Substitutions in a minibinder against an LppA-like lipoprotein

The starting design is a helical, 78-residue minibinder that lays its second helix across the strands of an LppA-like lipoprotein from Humibacillus xanthopallidus. All structures and binding changes here come from computation, not from the lab.

Target: MTMRRGDGGRSGRGGPRTPVAGPRRRTLVAAAAALALLAGCTGSSGLTSEQARAAYDPVLQDVAKAAAGPLGAKWKDGTGGGTNLTTEGCRWFTKTMTAELDPTQTPDWDAVIADTKAALAAHGFPPAQQSQLTGGFTGIEAHDDKGARVTIQSKGTTNIRVSVPVNGPC

Starting design: MLEKVVDLMFYYAEDMKPDELEEKHDDFFEYVSGLVPKDNATIFRYVKAFIKKFKEAEEKGIKFTKEEIAKYIKENLQ

Modelled complex:
Amino acid sequence: MTMRRGDGGRSGRGGPRTPVAGPRRRTLVAAAAALALLAGCTGSSGLTSEQARAAYDPVLQDVAKAAAGPLGAKWKDGTGGGTNLTTEGCRWFTKTMTAELDPTQTPDWDAVIADTKAALAAHGFPPAQQSQLTGGFTGIEAHDDKGARVTIQSKGTTNIRVSVPVNGPC
Amino acid sequence: MLEKVVDLMFYYAEDMKPDELEEKHDDFFEYVSGLVPKDNATIFRYVKAFIKKFKEAEEKGIKFTKEEIAKYIKENLQ
């Protein structure tokens, strides 16, 4: 009854005739499952680039709108967009939206997190969190269950972008 | 257009060391590609060249300048 031990070793202790194939099979299956999980985690959401655009361009617009007030941002459409190969696989990116803020002041990221929460939730994202950034940048990010990422980054010049892993090509 | 890309690359990398920038190369690409109207493959090559030349300049103990990276890109990547 005590099944707390993780190791099913090759015990010859003779026990009951009930097959104990579970521990050994579970161990082998667990090893195979771990290998399969590693292979399956290589940067694909199951989306095509076109599906990603349809799903995540609205996220960009809604979150940018919600963030505009607490940032004091007047968003302009930037450029970019499309796929690129990253260290985590093929990833699709929205166009960037940009705003110019006072570079001598750090944005009120707590206010941005609070004011973007509803827009993020409407699109299946948790509340944003402040990012670990360098080079004088500060910002926030949020991730959904497809590996999509919403980012806002600022060092005076301020940008918002959304990206998601996609099936190639890249 | 190359001048703007080089300006953005230096702005992003300000106050960074080459090894920090290399560790952030995906974010560096994301930043630059969102702010200029060039295809992703071209921007990816420019970002990689920037990191390479920045590391070389640090190893040699010389200044890493906009003029040198712009020249390198013109001669090798356009």

Residues numbered 78 or higher below are the target's, and the rest are the binder's. On the first helix, Tyr11 meets Lys155 and Tyr12 meets Phe137. Along the second, Asp26 hydrogen-bonds to Thr87, Glu30 lies against Phe93 and Arg161, and Gly34 bonds to Thr79. Each design is made from, and compared with, the best so far, called the baseline.

What happens to binding with E14D, S33K and P37K? It likely goes up. Ser33 bonded to Arg161, whereas Lys33, on the second helix, has the length to reach the Gly81 backbone and Asn84 while its own backbone bonds to Thr79 and Gly80. In the loops, Asp14 trades a salt bridge to Lys155 for a backbone hydrogen bond, and Lys37 keeps proline's contact with Thr79. Lys33 plausibly helps, but the pose also shifts and no substitution is isolated. All three enter the baseline.

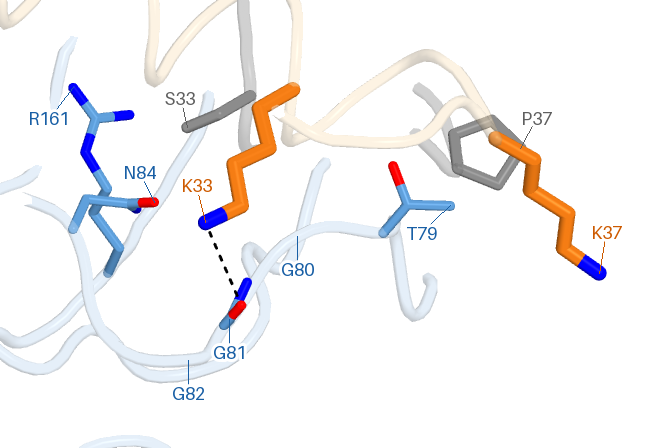
S33K and P37K near Thr79, Gly80, Gly81 and Asn84, with old side chains gray, new ones orange and target residues blue. The close-ups each come from a single predicted structure, whose polar contacts are dashed; a bond that most other predictions lack is treated as absent in the text.

With H25Y and I69L, does the binder become less sticky? No, it is predicted to become stickier. Neither position, on the second and fourth helices respectively, holds a steady target contact before or after. The pose shifts and Asn40 swaps a hydrogen bond to Asn84 for one to the Thr83 backbone, but the contacts do not explain the gain. Both substitutions are kept.

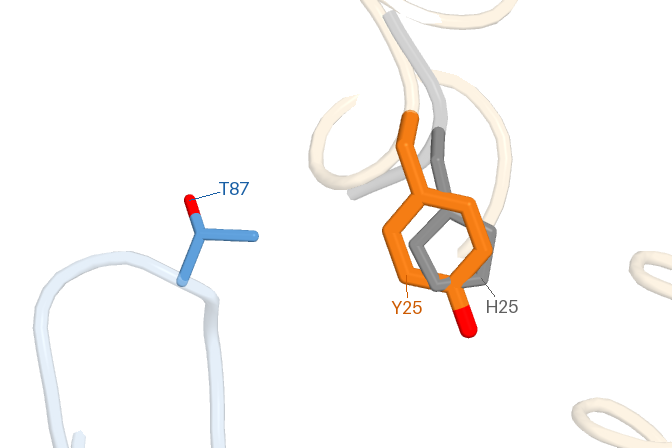
H25Y beside the target's Thr87.

Are Y11R, F29Y and Y31R likely to strengthen binding? No, they probably weaken it greatly, and the binder cannot be placed reliably. Tyr11 rested against Lys155 and Thr157, Phe29 against Asn84, and Tyr31 grazed Arg161. The new arginines may be repelled by the target's Lys155 and Arg161. The baseline stands.

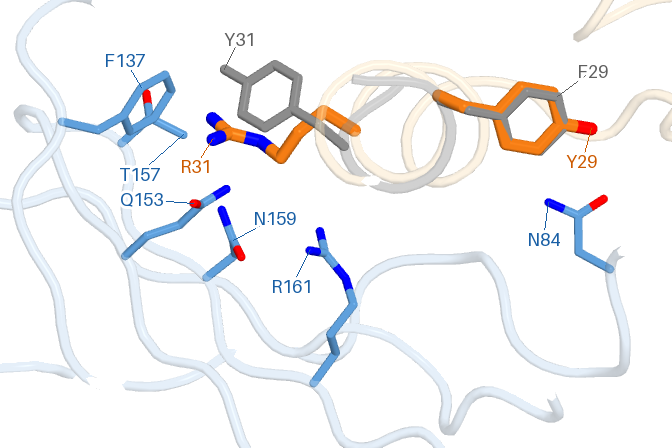
Y31R and F29Y overlaid on the baseline pose, near Asn84, Phe137 and Arg161.

How does binding respond to E30H and K37Y? It likely drops sharply, leaving no dependable pose. Lys37 only brushed Thr79, but Glu30 bonded to Asn84 and lay against Phe93 and Arg161. Histidine lacks the negative charge that suits an arginine neighbor, making E30H the likelier cause. Neither is kept.

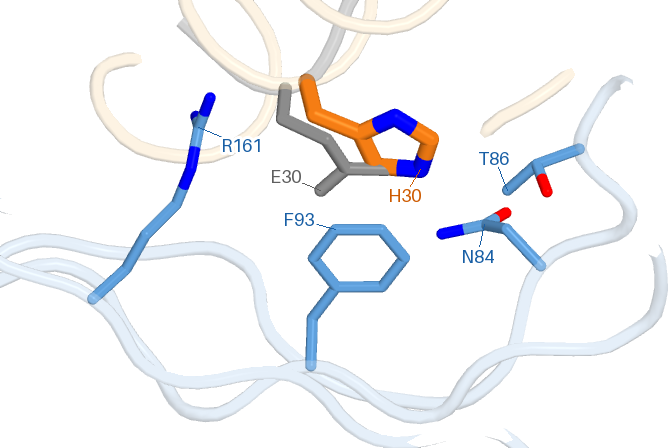
E30H among Asn84, Thr86, Phe93 and Arg161.

Do D15N, M16Q and E30K make the binder less sticky? Yes, far less in the prediction, with its position uncertain. In the first connecting loop, Asp15 and Met16 touched Gly135, and Met16 also met Phe137. Polar glutamine may suit that ring poorly, while Lys30 would bring a positive charge toward Arg161. The baseline is unchanged.

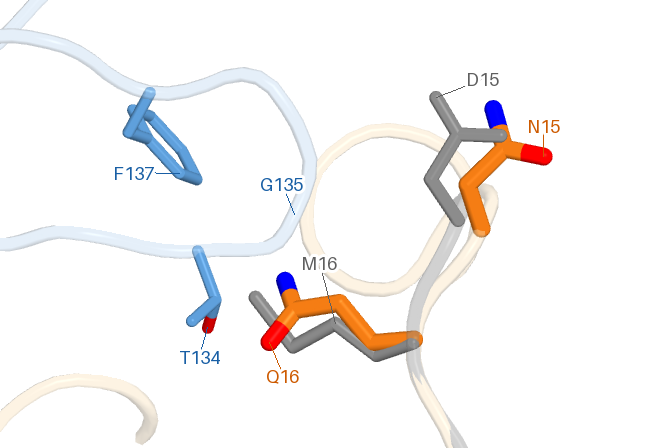
M16Q and D15N overlaid on the baseline pose, near Thr134, Gly135 and Phe137.

Are D14M and E30D likely to tighten binding? No, they probably loosen it a great deal, and no clear pose emerges. Asp14 had only glancing contact with Gly135 and Lys155. Asp30 keeps glutamate's charge but is one carbon shorter, so reach toward Asn84 and Phe93 may matter too. Both are dropped.

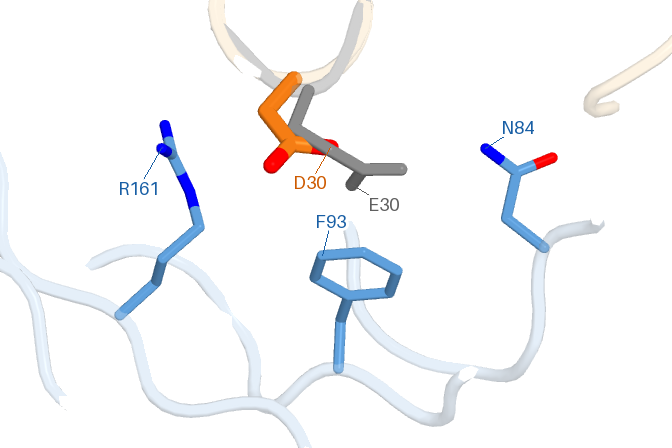
E30D overlaid on the baseline pose, near Asn84, Phe93 and Arg161.

What do Y12Q, D14Q, E30N and V36K do to binding? It likely falls steeply, with no trustworthy placement. Gln12 removes the ring that met Phe137, and Asn30 gives up both length and charge, so either could be responsible. Asp14 contributed little contact, and Val36 bonded to Thr79 through its backbone. None carries forward.

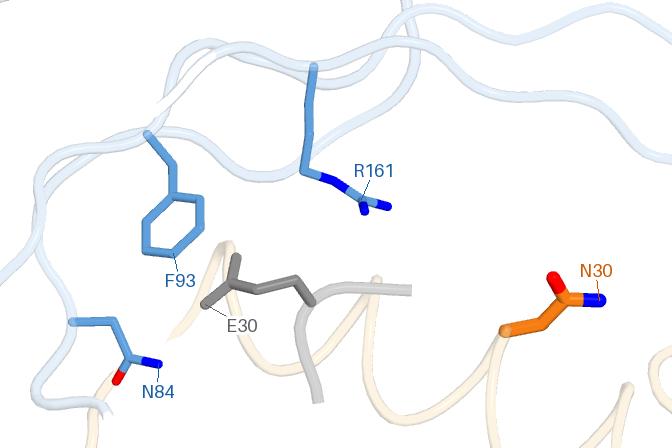
E30N overlaid on the baseline pose, near Asn84, Phe93 and Arg161.

With Y12R, D26T, Y31T and G34N, does the binder lose its grip? Yes, the predicted loss is large and the pose unresolved. Two aromatic rings go, along with the aspartate that bonded to Thr87 and touched Thr86. Gly34 lay backbone to backbone with Thr79, where a side chain may crowd the fit. The baseline stays.

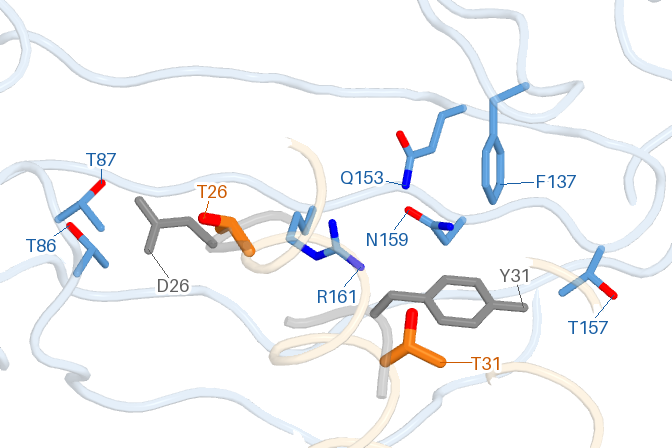
D26T and Y31T overlaid on the baseline pose, near Thr87, Phe137 and Arg161.

Should Y12E, Y31D, K33S and G34H strengthen binding? No, they probably weaken it severely, leaving the binder without a settled position. Acids replace two tyrosines, serine seems too short to reach Gly81 as Lys33 did, and histidine adds bulk at the close approach to Thr79. The effects cannot be separated, and all four are discarded.

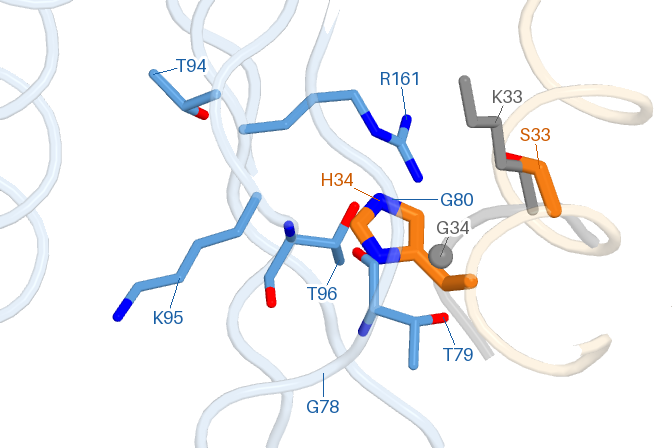
G34H and K33S overlaid on the baseline pose, near Thr79, Gly80 and Thr96.

Where does binding go with M16L and G34Y? It likely goes far down, and the pose is in doubt. Leucine preserves the nonpolar character that Met16 offered Phe137. Tyrosine puts a large ring where Gly34 had no side chain, so crowding near Thr79 is the more plausible cause. Neither is retained.

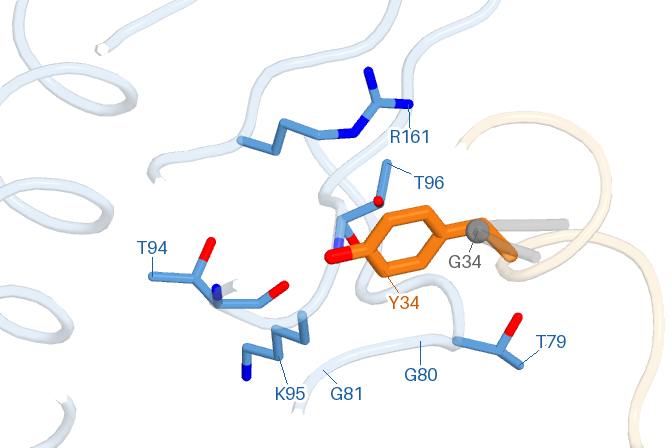
G34Y overlaid on the baseline pose, near Thr79, Gly80 and Thr96.

Is the binder less sticky with Y11H, D26V and Y31R? Yes, it is predicted to be much less so, with no reliable placement. Histidine is smaller than the tyrosine that lay along Lys155 and Thr157, valine's side chain cannot hydrogen-bond to Thr87, and Arg31 would sit near Arg161. The baseline holds.

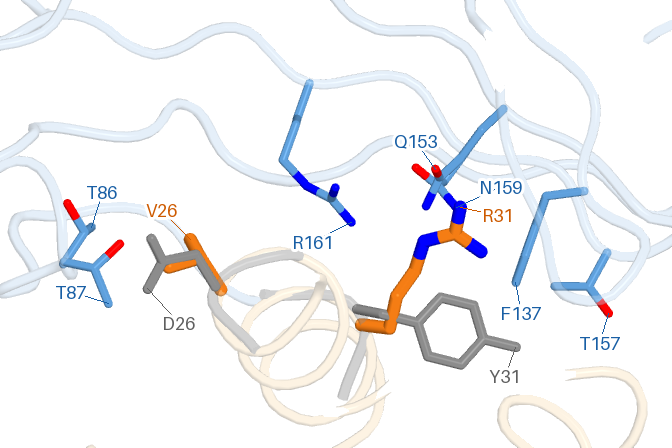
D26V and Y31R overlaid on the baseline pose, near Thr87, Phe137 and Arg161.

Are Y11Q, Y31D, G34H and L35D likely to improve binding? No, they probably reduce it greatly, in a shifted pose. Asp31 turns tyrosine's light contacts into a hydrogen bond to Asn159 and a salt bridge to Arg161, and His34 meets Gly78 and Thr98. However, positions 34 and 35 lose their backbone bonds to Thr79, and Gln11 keeps its bonds to Lys155 but loses Thr157. The new contacts apparently cannot offset those losses, and none of the four is kept.

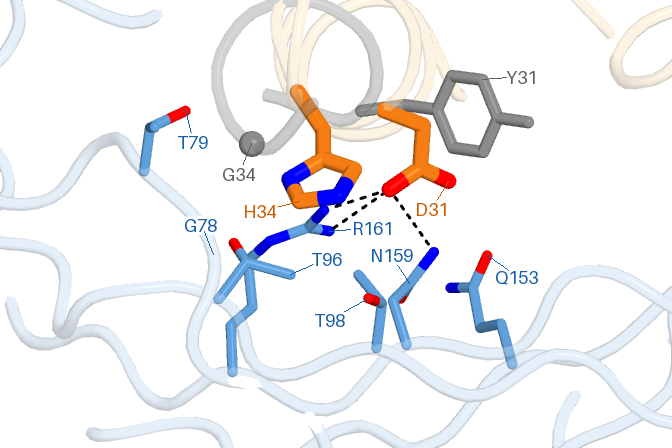
G34H and Y31D near Thr79, Thr98, Asn159 and Arg161.

What happens to binding with D14W, D27E, Y31I and N40W? It likely plunges, and the pose cannot be pinned down. Asp27 bonded to Gln153 and formed a salt bridge with Arg161, a geometry that longer glutamate may upset. Tryptophan may be too bulky where Asn40, on the third helix, bonded to Thr83. Positions 14 and 31 made only light contacts. The baseline remains.

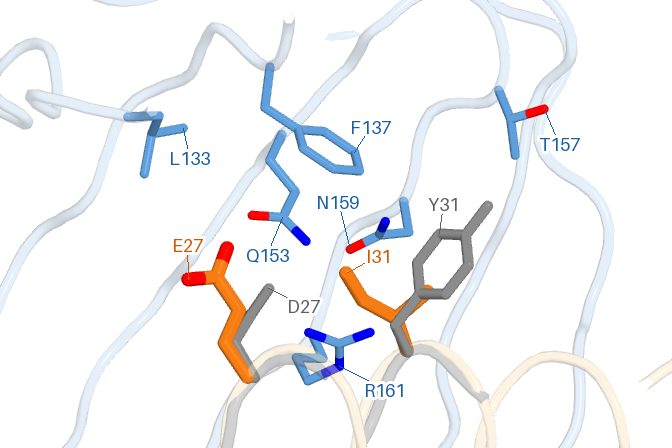
D27E and Y31I overlaid on the baseline pose, near Phe137, Gln153 and Arg161.

With F29E and V36N, does the binder stick less well? Yes, far less well by prediction, and its placement is unclear. Glu29 substitutes a charge for the ring resting against Asn84. Val36 bonded to Thr79 through its backbone, so asparagine might act indirectly by reshaping that loop. Both are set aside.

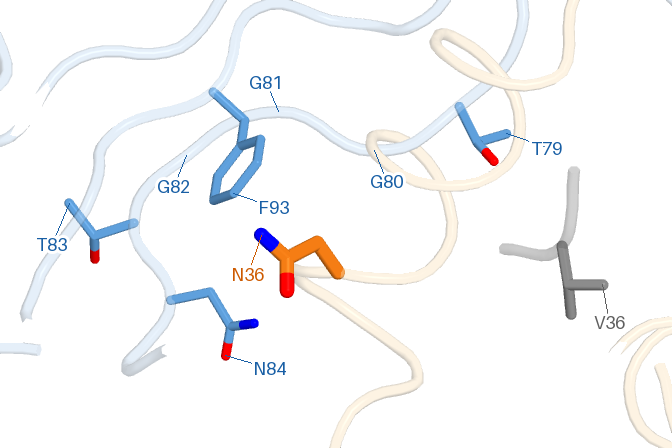
V36N overlaid on the baseline pose, near Thr79, Thr83 and Asn84.

Are Y11K, D14E, K33S and K37P likely to strengthen binding? No, they probably weaken it drastically, with no dependable pose. Three restore starting residues, giving up the side chain that reached Gly81. Lys11 also replaces the ring against Lys155 with a like charge, which may add repulsion. The baseline is retained.

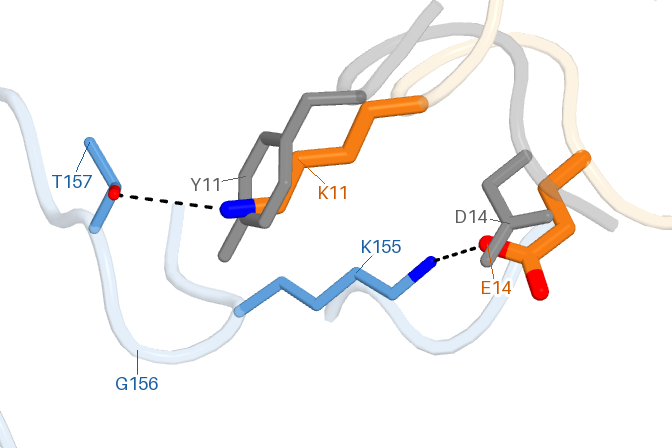
Y11K and D14E near Lys155, Gly156 and Thr157.

How does binding change with M1D, K4E, L35Y and R45K? It likely goes up. Tyr35, at the end of the second helix, keeps leucine's backbone bond to Thr79 and adds contact with Thr98 and Thr157, while Glu30 gains a backbone bond to Arg161. The broad ring plausibly covers those threonines better. The other three positions make no steady contact but could contribute indirectly. All four join the baseline.

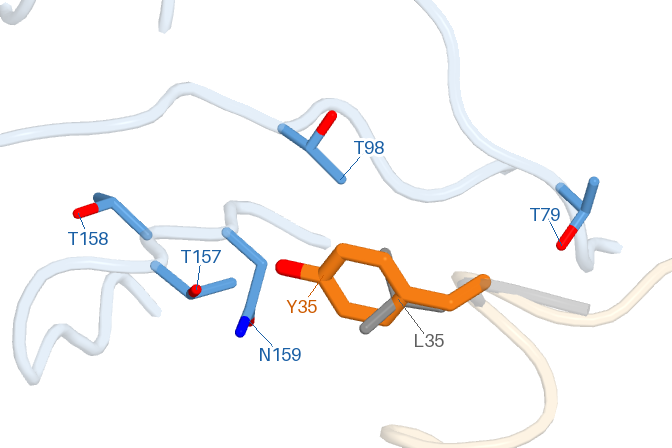
L35Y near Thr79, Thr98 and Thr157.

Do D14L, D26E, F29I and E30D leave the binder less sticky? Yes, much less in the prediction, and the pose is uncertain. Leu14 replaces a lightly engaged residue, and Ile29 removes the ring against Asn84. Both acids on the second helix keep their charge but change length, which may spoil their fit to Thr87 and Asn84. None is adopted.

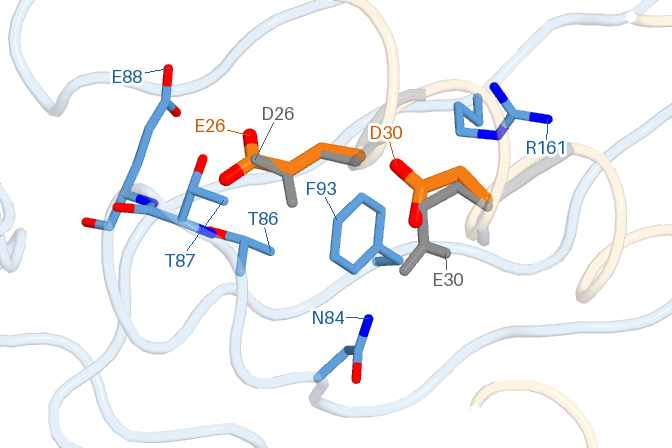
E30D and D26E overlaid on the baseline pose, near Asn84, Thr87 and Arg161.

The best design overall carries E14D, S33K, P37K, H25Y, I69L, M1D, K4E, L35Y and R45K. It has a confidently modelled interface and is predicted to bind far better than the starting design.

Final design: DLEEVVDLMFYYADDMKPDELEEKYDDFFEYVKGYVKKDNATIFKYVKAFIKKFKEAEEKGIKFTKEELAKYIKENLQ

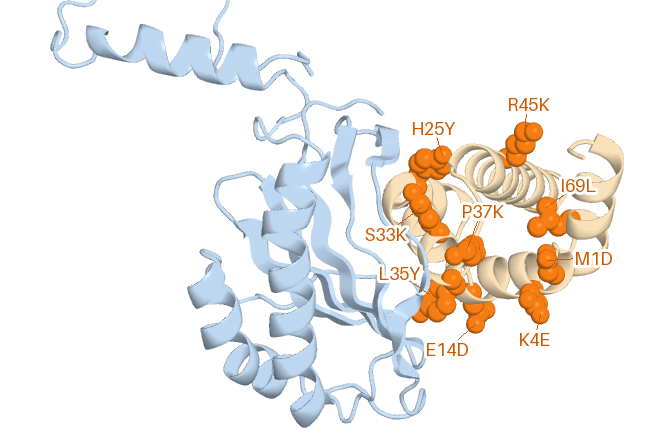
The whole final complex, with the target pale blue, the binder pale orange and side chains that differ from the start as orange spheres.

Because substitutions always came in groups, each position's needs are inferred. The predictions favor a second helix whose end lies tight against the target's Thr79 and Gly80, with glycine at 34, a long lysine at 33 and tyrosine at 35 covering Thr98 and Thr157. They favor acids of particular lengths: Asp26 for Thr87, Asp27 for Gln153 and Arg161, and Glu30 for Asn84 and Arg161. They also favor aromatic rings, with Tyr11 against Lys155, Tyr12 and Tyr31 against Phe137, and Phe29 against Asn84. They argue against adding a side chain at 34, replacing those rings with polar or charged groups, resizing the acids, or placing positive charge near Lys155 and Arg161.